# Mutating an antibody Fv against an HTH merR-type domain-containing protein

Target, an HTH merR-type domain-containing protein from Actinomycetota: MVEVKVADGLTVGQVAEASGVAASAVRFYGQHGLISSVRTSGNQRRFGPDAACRVKVARVSQRIGLTVAEVAAVLAELPSDPTPADWGRVHDALVAEAEARIGDLRTQLQLLSSGELLCQL

Starting Fv, with VH and VL each numbered sequentially: VH: QVQLVQSGAEVKKPGSSVKVSCKASGGTLTAYIVHWVRQAPGQGLEWMGEIDSEYGETDYNQRFKGRVTITADESTSTAYMELSSLRSEDTAVYYCARPRYDSLAAILDIWGQGTLVTVSS VL: DIVMTQTPLSLSVTPGQPASISCRSSQSLLDISGGSYLHWYLQKPGQSPQLLIYEASNRASGVPDRFSGSGSGTDFTLKISRVEAEDVGVYYCMQNLRDPFTFGQGTKLEIK

All structures and binding effects described here come from computation rather than measurement.

## Mutant 1

Q: Does the Fv bind better with VH isoleucine 33 to leucine and VL leucine 97 to lysine?

A: No, predicted binding is about the same, so the starting Fv remains the best design so far. VH Leu33 keeps the contact with target Arg27 and adds Ser24 and Phe28. VL residue 97 bonds to target Ala22 backbone to backbone, which either side chain allows.

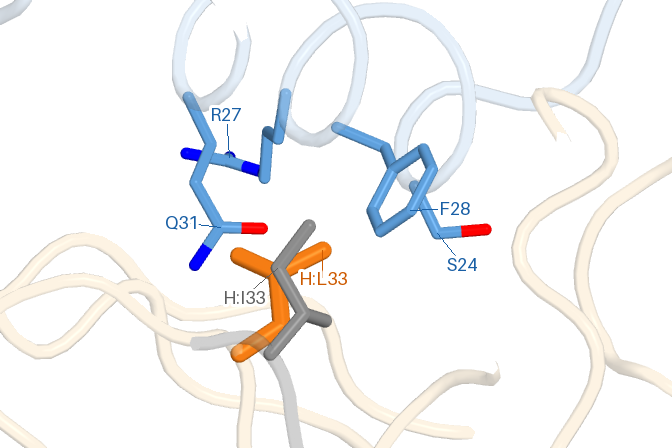
VH isoleucine 33 (gray) to leucine (orange), with target Ser24, Arg27, Phe28 and Gln31 in blue. Here and below, any dashes link polar atoms that lie close in one sampled model; the text follows the consensus of the predictions, so the two can differ.

## Mutant 2

Q: Do VH arginine 100 to lysine and VL asparagine 96 to tyrosine improve, impair or maintain binding?

A: They likely impair it greatly and are dropped. VH Arg100 only grazes target Phe28, as VL Asn96 does target Ala22. The mutant cannot be placed reliably on the target, and these slight contacts do not explain why.

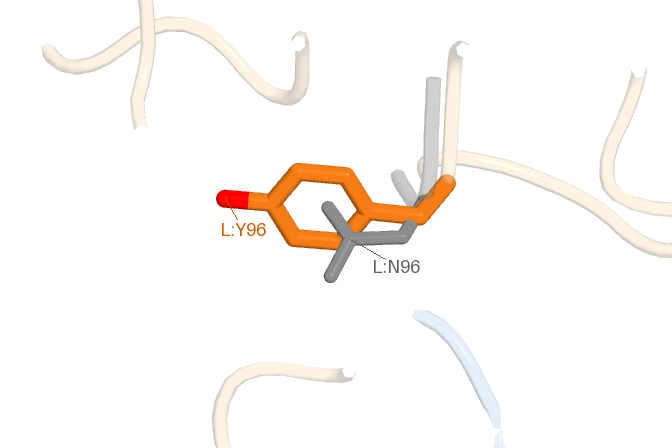
VL asparagine 96 to tyrosine, overlaid on the earlier pose, with no target residue near enough to draw.

## Mutant 3

Q: Are VH aspartate 52 to glutamate and VH alanine 106 to tryptophan deleterious to binding?

A: No, they are predicted to be neutral, and neither is kept. In CDR-H3, Trp106 reaches target Val21, Ala25, Phe28, Tyr29 and Arg59, whereas alanine makes little contact. VH Glu52, however, loses the aspartate's salt bridge to target Arg45, so a gain and a loss may cancel.

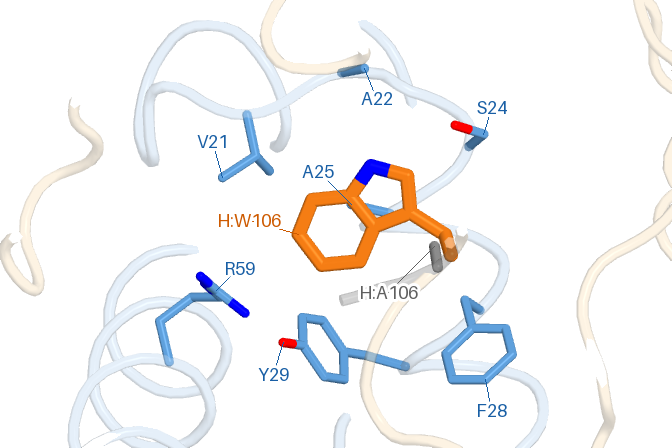
VH alanine 106 to tryptophan, among target Val21, Ala25, Phe28, Tyr29 and Arg59.

## Mutant 4

Q: Does the Fv bind better with VL tyrosine 37 to phenylalanine and VL aspartate 99 to asparagine?

A: No, modelled binding is about the same, and the pair is set aside. Lacking a hydroxyl, VL Phe37 loses a hydrogen bond to target Arg59 but still lies against it and adds Val21. VL residue 99 stays peripheral. Elsewhere, VH Asp59 loses its salt bridge to target Arg27.

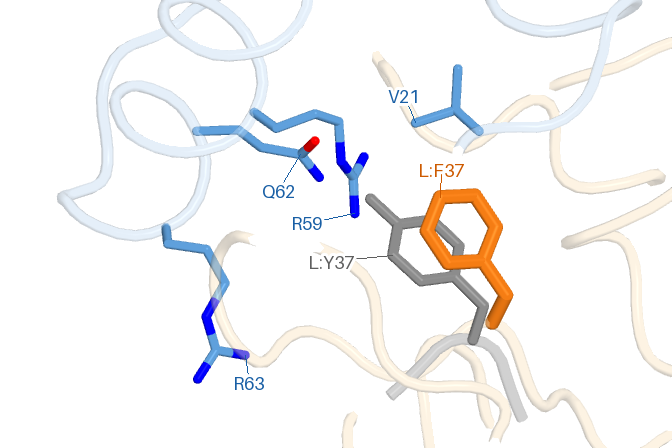
VL tyrosine 37 to phenylalanine, beside target Val21, Arg59, Gln62 and Arg63.

## Mutant 5

Q: Do VH leucine 104 to methionine and VL aspartate 99 to tyrosine improve, impair or maintain binding?

A: They likely maintain it and are not adopted. The Fv shifts: VH residue 104 leaves target Val68 for Ala25, Phe28 and Tyr29, while VL Tyr99 hydrogen-bonds to target Arg27. VH Glu54 loses its salt bridges to target Arg39 and Arg45, perhaps offsetting the new contacts.

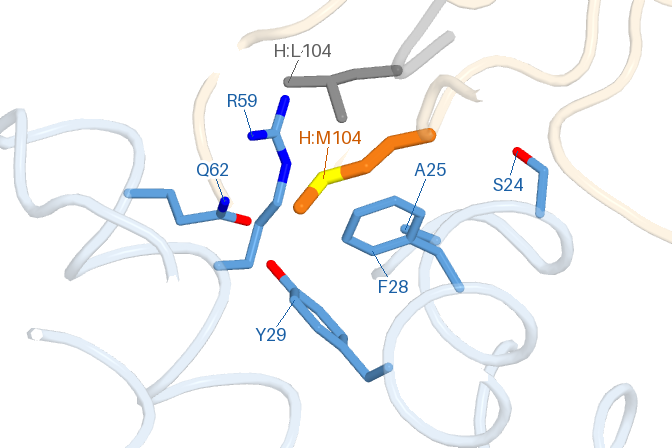
VH leucine 104 to methionine near target Ala25, Phe28, Tyr29 and Gln62, with the old Fv overlaid on the new pose.

## Mutant 6

Q: Are VH alanine 105 to tyrosine and VL isoleucine 32 to lysine deleterious to binding?

A: Yes, they are predicted to be severely deleterious and are discarded. No dependable pose emerges. VL Ile32 rests on target Lys56, which might repel a lysine, and a tyrosine might not fit where VH Ala105 skims target Gln62. Either could be responsible.

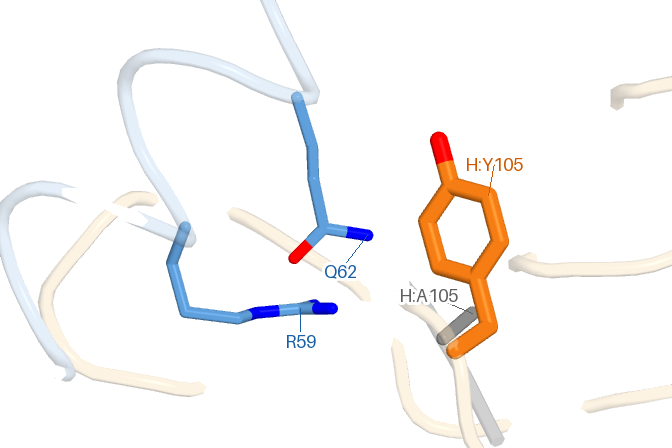
VH alanine 105 to tyrosine, near target Arg59 and Gln62.

## Mutant 7

Q: Does the Fv bind better with VH alanine 106 to methionine and VL leucine 97 to lysine?

A: Yes, predicted binding is better, and this becomes the best design so far. VH Met106 settles against target Ser24, Ala25 and Phe28, a helical patch that alanine hardly reaches. VL Lys97 keeps the backbone bond to target Ala22. Filling the patch with a flexible, nonpolar side chain is a plausible cause, though methionine is not tested alone here.

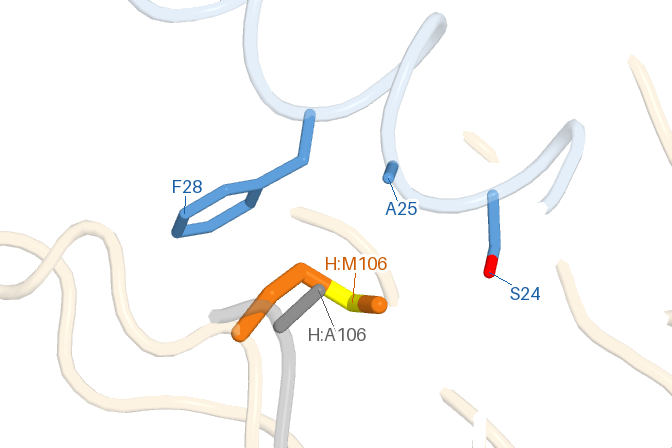
VH alanine 106 to methionine, beside target Ser24, Ala25 and Phe28.

## Mutant 8

Q: On this new background, do VL tyrosine 37 to phenylalanine and VL aspartate 99 to asparagine improve, impair or maintain binding?

A: They likely improve it, and both carry forward. VL Phe37 again trades the hydrogen bond to target Arg59 for contact with nonpolar Val21. This time VL Asn99 hydrogen-bonds to target Ser24, and the VH Leu104 backbone to target Gln62. The same pair is neutral in mutant 4, so its effect appears to depend on the surrounding residues.

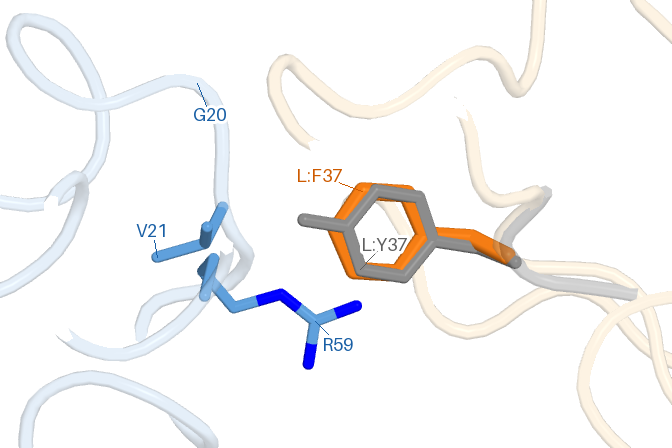
VL tyrosine 37 to phenylalanine, beside target Gly20, Val21 and Arg59.

## Mutant 9

Q: Are VH isoleucine 33 to leucine and VH aspartate 59 to threonine deleterious to binding?

A: Yes, they are computed to be deleterious and are dropped. VH Leu33 adds target Gln31, and VH Thr59 hydrogen-bonds to target Arg27, which the aspartate now only brushes. Yet VH Leu104 loses contact with target Leu34 and its backbone bonds to Arg59 and Gln62. That, or removing a negative charge near an arginine, may outweigh the gains.

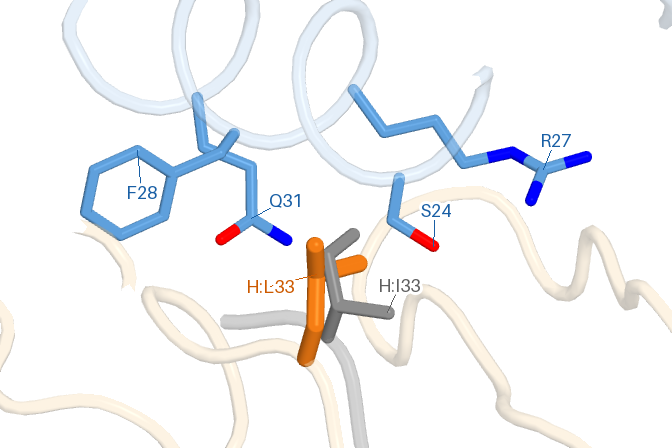
VH isoleucine 33 to leucine, near target Arg27, Phe28 and Gln31.

## Mutant 10

Q: Does the Fv bind better with VH glutamate 50 to arginine and VH tyrosine 55 to threonine?

A: No, predicted binding is far worse, and both are rejected. In CDR-H2, Glu50 hydrogen-bonds to target Ser24 and pairs with Arg27, while VH Tyr55 lies against target Arg39 and Arg45. The mutant's placement is uncertain, but arginine would bring like charges together and threonine would remove a broad aromatic surface.

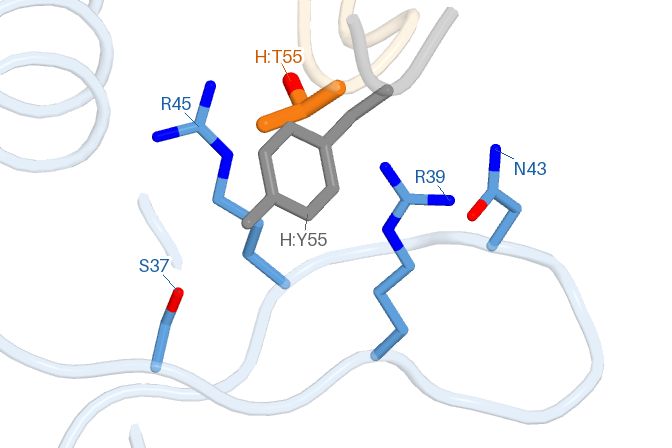
VH tyrosine 55 to threonine, overlaid on the earlier pose near target Ser37, Arg39, Asn43 and Arg45.

## Mutant 11

Q: Do VL serine 33 to isoleucine and VL lysine 97 to arginine improve, impair or maintain binding?

A: They likely impair it and are not kept. VL Arg97 preserves the bonds to the target backbone and adds packing against Gly20. VL Ile33 retains target Val60 and Arg63 but loses Arg59, which also loses its bond to the VH Leu104 backbone. A small serine may suit this helix surface better.

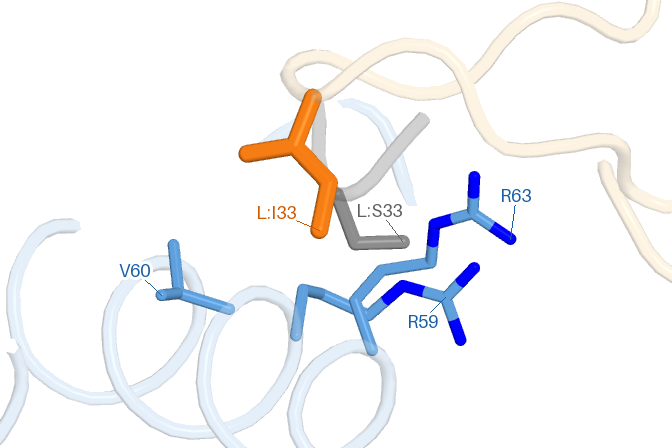
VL serine 33 to isoleucine, beside target Arg59, Val60 and Arg63.

## Mutant 12

Q: Are VH tyrosine 32 to serine and VH isoleucine 33 to tyrosine deleterious to binding?

A: Yes, the predicted loss is large, and both are discarded. In CDR-H1, the Tyr32 backbone bonds to target Gln31, and VH Ile33 sits against target Arg27 and Phe28. With no trustworthy mutant pose, the cause is conjecture: tyrosine may crowd the helix, or serine may leave the antibody loop less supported.

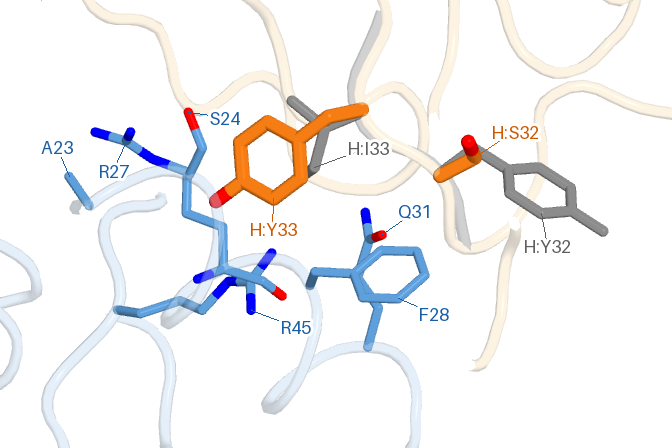
VH tyrosine 32 to serine and isoleucine 33 to tyrosine, overlaid on the earlier pose near target Arg27, Phe28 and Gln31.

## Mutant 13

Q: Does the Fv bind better with VH methionine 106 to alanine and VL phenylalanine 37 to leucine?

A: No, modelled binding is worse, so methionine and phenylalanine stay. VH Ala106 no longer reaches target Ser24, while VL Leu37 loses target Val21 and scarcely meets Arg59. Both side chains shrink, which suggests that thinner packing is the cost.

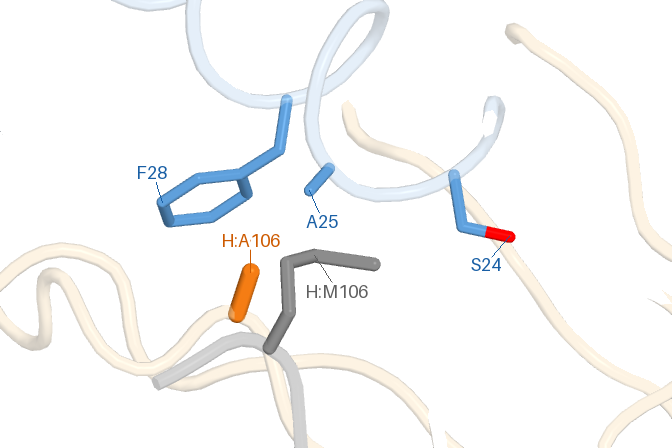
VH methionine 106 to alanine, beside target Ser24, Ala25 and Phe28.

## Mutant 14

Q: Do VH tyrosine 32 to phenylalanine and VL isoleucine 32 to valine improve, impair or maintain binding?

A: They likely improve it, and both join the best design so far. VH Phe32 keeps the backbone bond to target Gln31, and VL Val32 still rests on target Lys56. VH Asp52 gains contact with target Gln31, but otherwise the contacts offer little explanation.

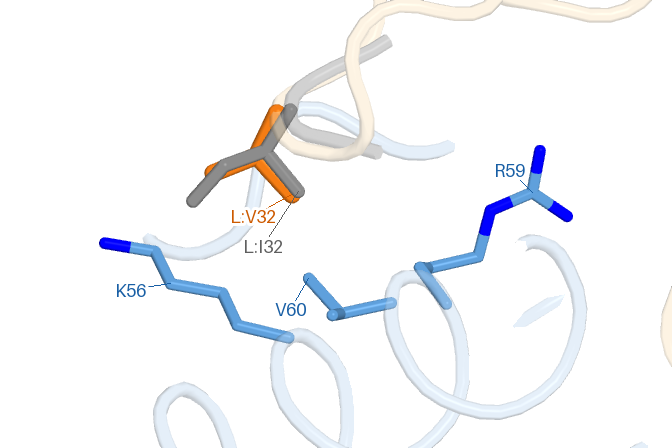
VL isoleucine 32 to valine, near target Lys56, Arg59 and Val60.

## Mutant 15

Q: Are VH serine 103 to phenylalanine and VH leucine 104 to valine deleterious to binding?

A: Yes, they are expected to be deleterious and are dropped. VH Leu104 fills a largely nonpolar pocket that includes target Phe28, Tyr29, Leu34, Val68 and Val71, whereas the shorter valine only grazes target Gln62. VH residue 103, marginal as serine, takes over part of the pocket as phenylalanine, apparently without making up the loss.

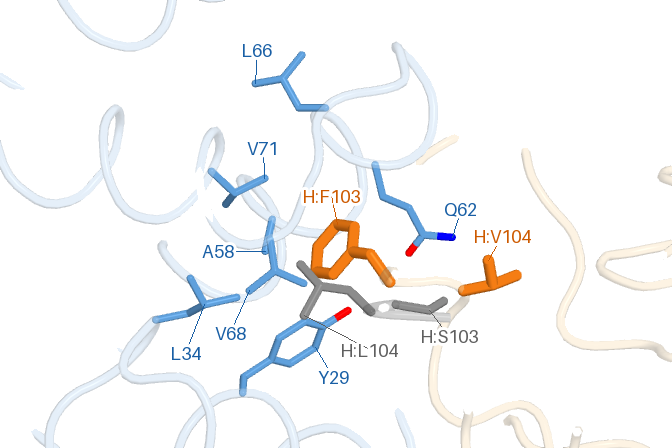
VH serine 103 to phenylalanine and leucine 104 to valine near target Leu34, Gln62 and Val68, with the old Fv overlaid on the new pose.

## Mutant 16

Q: Does the Fv bind better with VH glutamate 50 to serine and VH methionine 106 to threonine?

A: No, predicted binding is far worse, and neither is kept. VH Ser50 forfeits the salt bridge to target Arg27 and the hydrogen bond to Ser24. VH Thr106 exchanges target Ser24 for Tyr29. Together with mutant 10, this points to the glutamate's importance, although neither mutant isolates it.

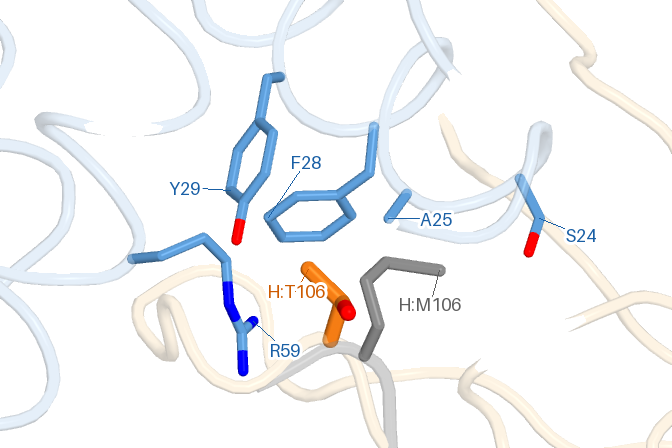
VH methionine 106 to threonine, near target Ser24, Ala25, Phe28 and Tyr29.

## Mutant 17

Q: Do VH isoleucine 33 to leucine and VL asparagine 96 to alanine improve, impair or maintain binding?

A: They likely improve it, and both are kept. VH Leu33 retains target Phe28 but leaves Arg27 and Gln31, and VL Ala96, like asparagine, only skims target Ala22. The benefit may be indirect, since VH His35 and VL Asn99 gain hydrogen bonds to target Ser24. The same leucine appears in neutral mutant 1 and unfavorable mutant 9, so it cannot be credited alone.

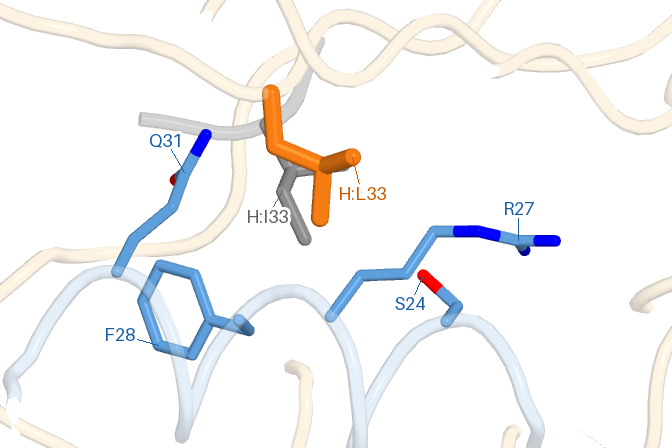
VH isoleucine 33 to leucine, beside target Ser24, Arg27, Phe28 and Gln31.

## What the target wants from a binder

Mutant 17 is the best design overall and is predicted to bind far better than the starting Fv. It carries VH Phe32, Leu33 and Met106, with VL Val32, Phe37, Ala96, Lys97 and Asn99.

Final sequence: VH: QVQLVQSGAEVKKPGSSVKVSCKASGGTLTAFLVHWVRQAPGQGLEWMGEIDSEYGETDYNQRFKGRVTITADESTSTAYMELSSLRSEDTAVYYCARPRYDSLAMILDIWGQGTLVTVSS VL: DIVMTQTPLSLSVTPGQPASISCRSSQSLLDVSGGSFLHWYLQKPGQSPQLLIYEASNRASGVPDRFSGSGSGTDFTLKISRVEAEDVGVYYCMQAKRNPFTFGQGTKLEIK

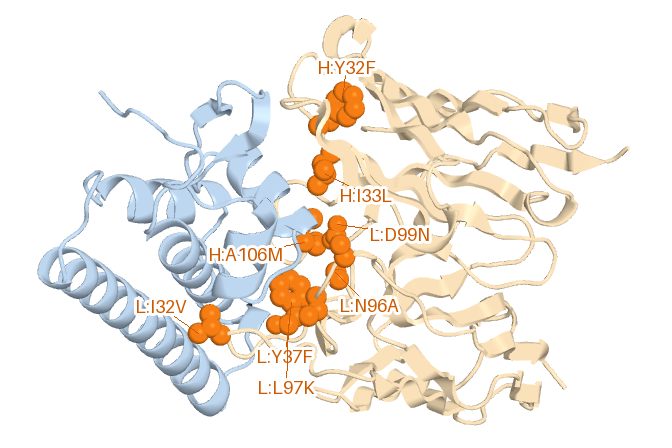
The final complex, with the target pale blue, the Fv pale orange and the mutated side chains as orange spheres.

The predictions favor acidic side chains facing the target's arginines. VH Glu50, Asp52, Glu57 and Asp59 engage target Arg27 or Arg45, and VL Asp31 and Glu55 engage target Arg59. Aromatic rings lie alongside: VH Tyr55 against target Arg39 and Arg45, and VL Phe37 against target Val21 and Arg59.

They also favor nonpolar side chains long enough to reach the helices, with VH Leu104 in the pocket around target Tyr29 and Val68, and VH Met106 and an aliphatic VH residue 33 on target Phe28. Polar VH His35, VH Glu50 and VL Asn99 hydrogen-bond to target Ser24.

They disfavor replacing VH Glu50, shrinking VH residues 55, 104 or 106 or VL residue 37, placing lysine opposite target Lys56, and adding bulk at VH 33, VH 105, VL 33 or VL 96. Each warning rests on paired mutations, so the blame at any single position is an inference.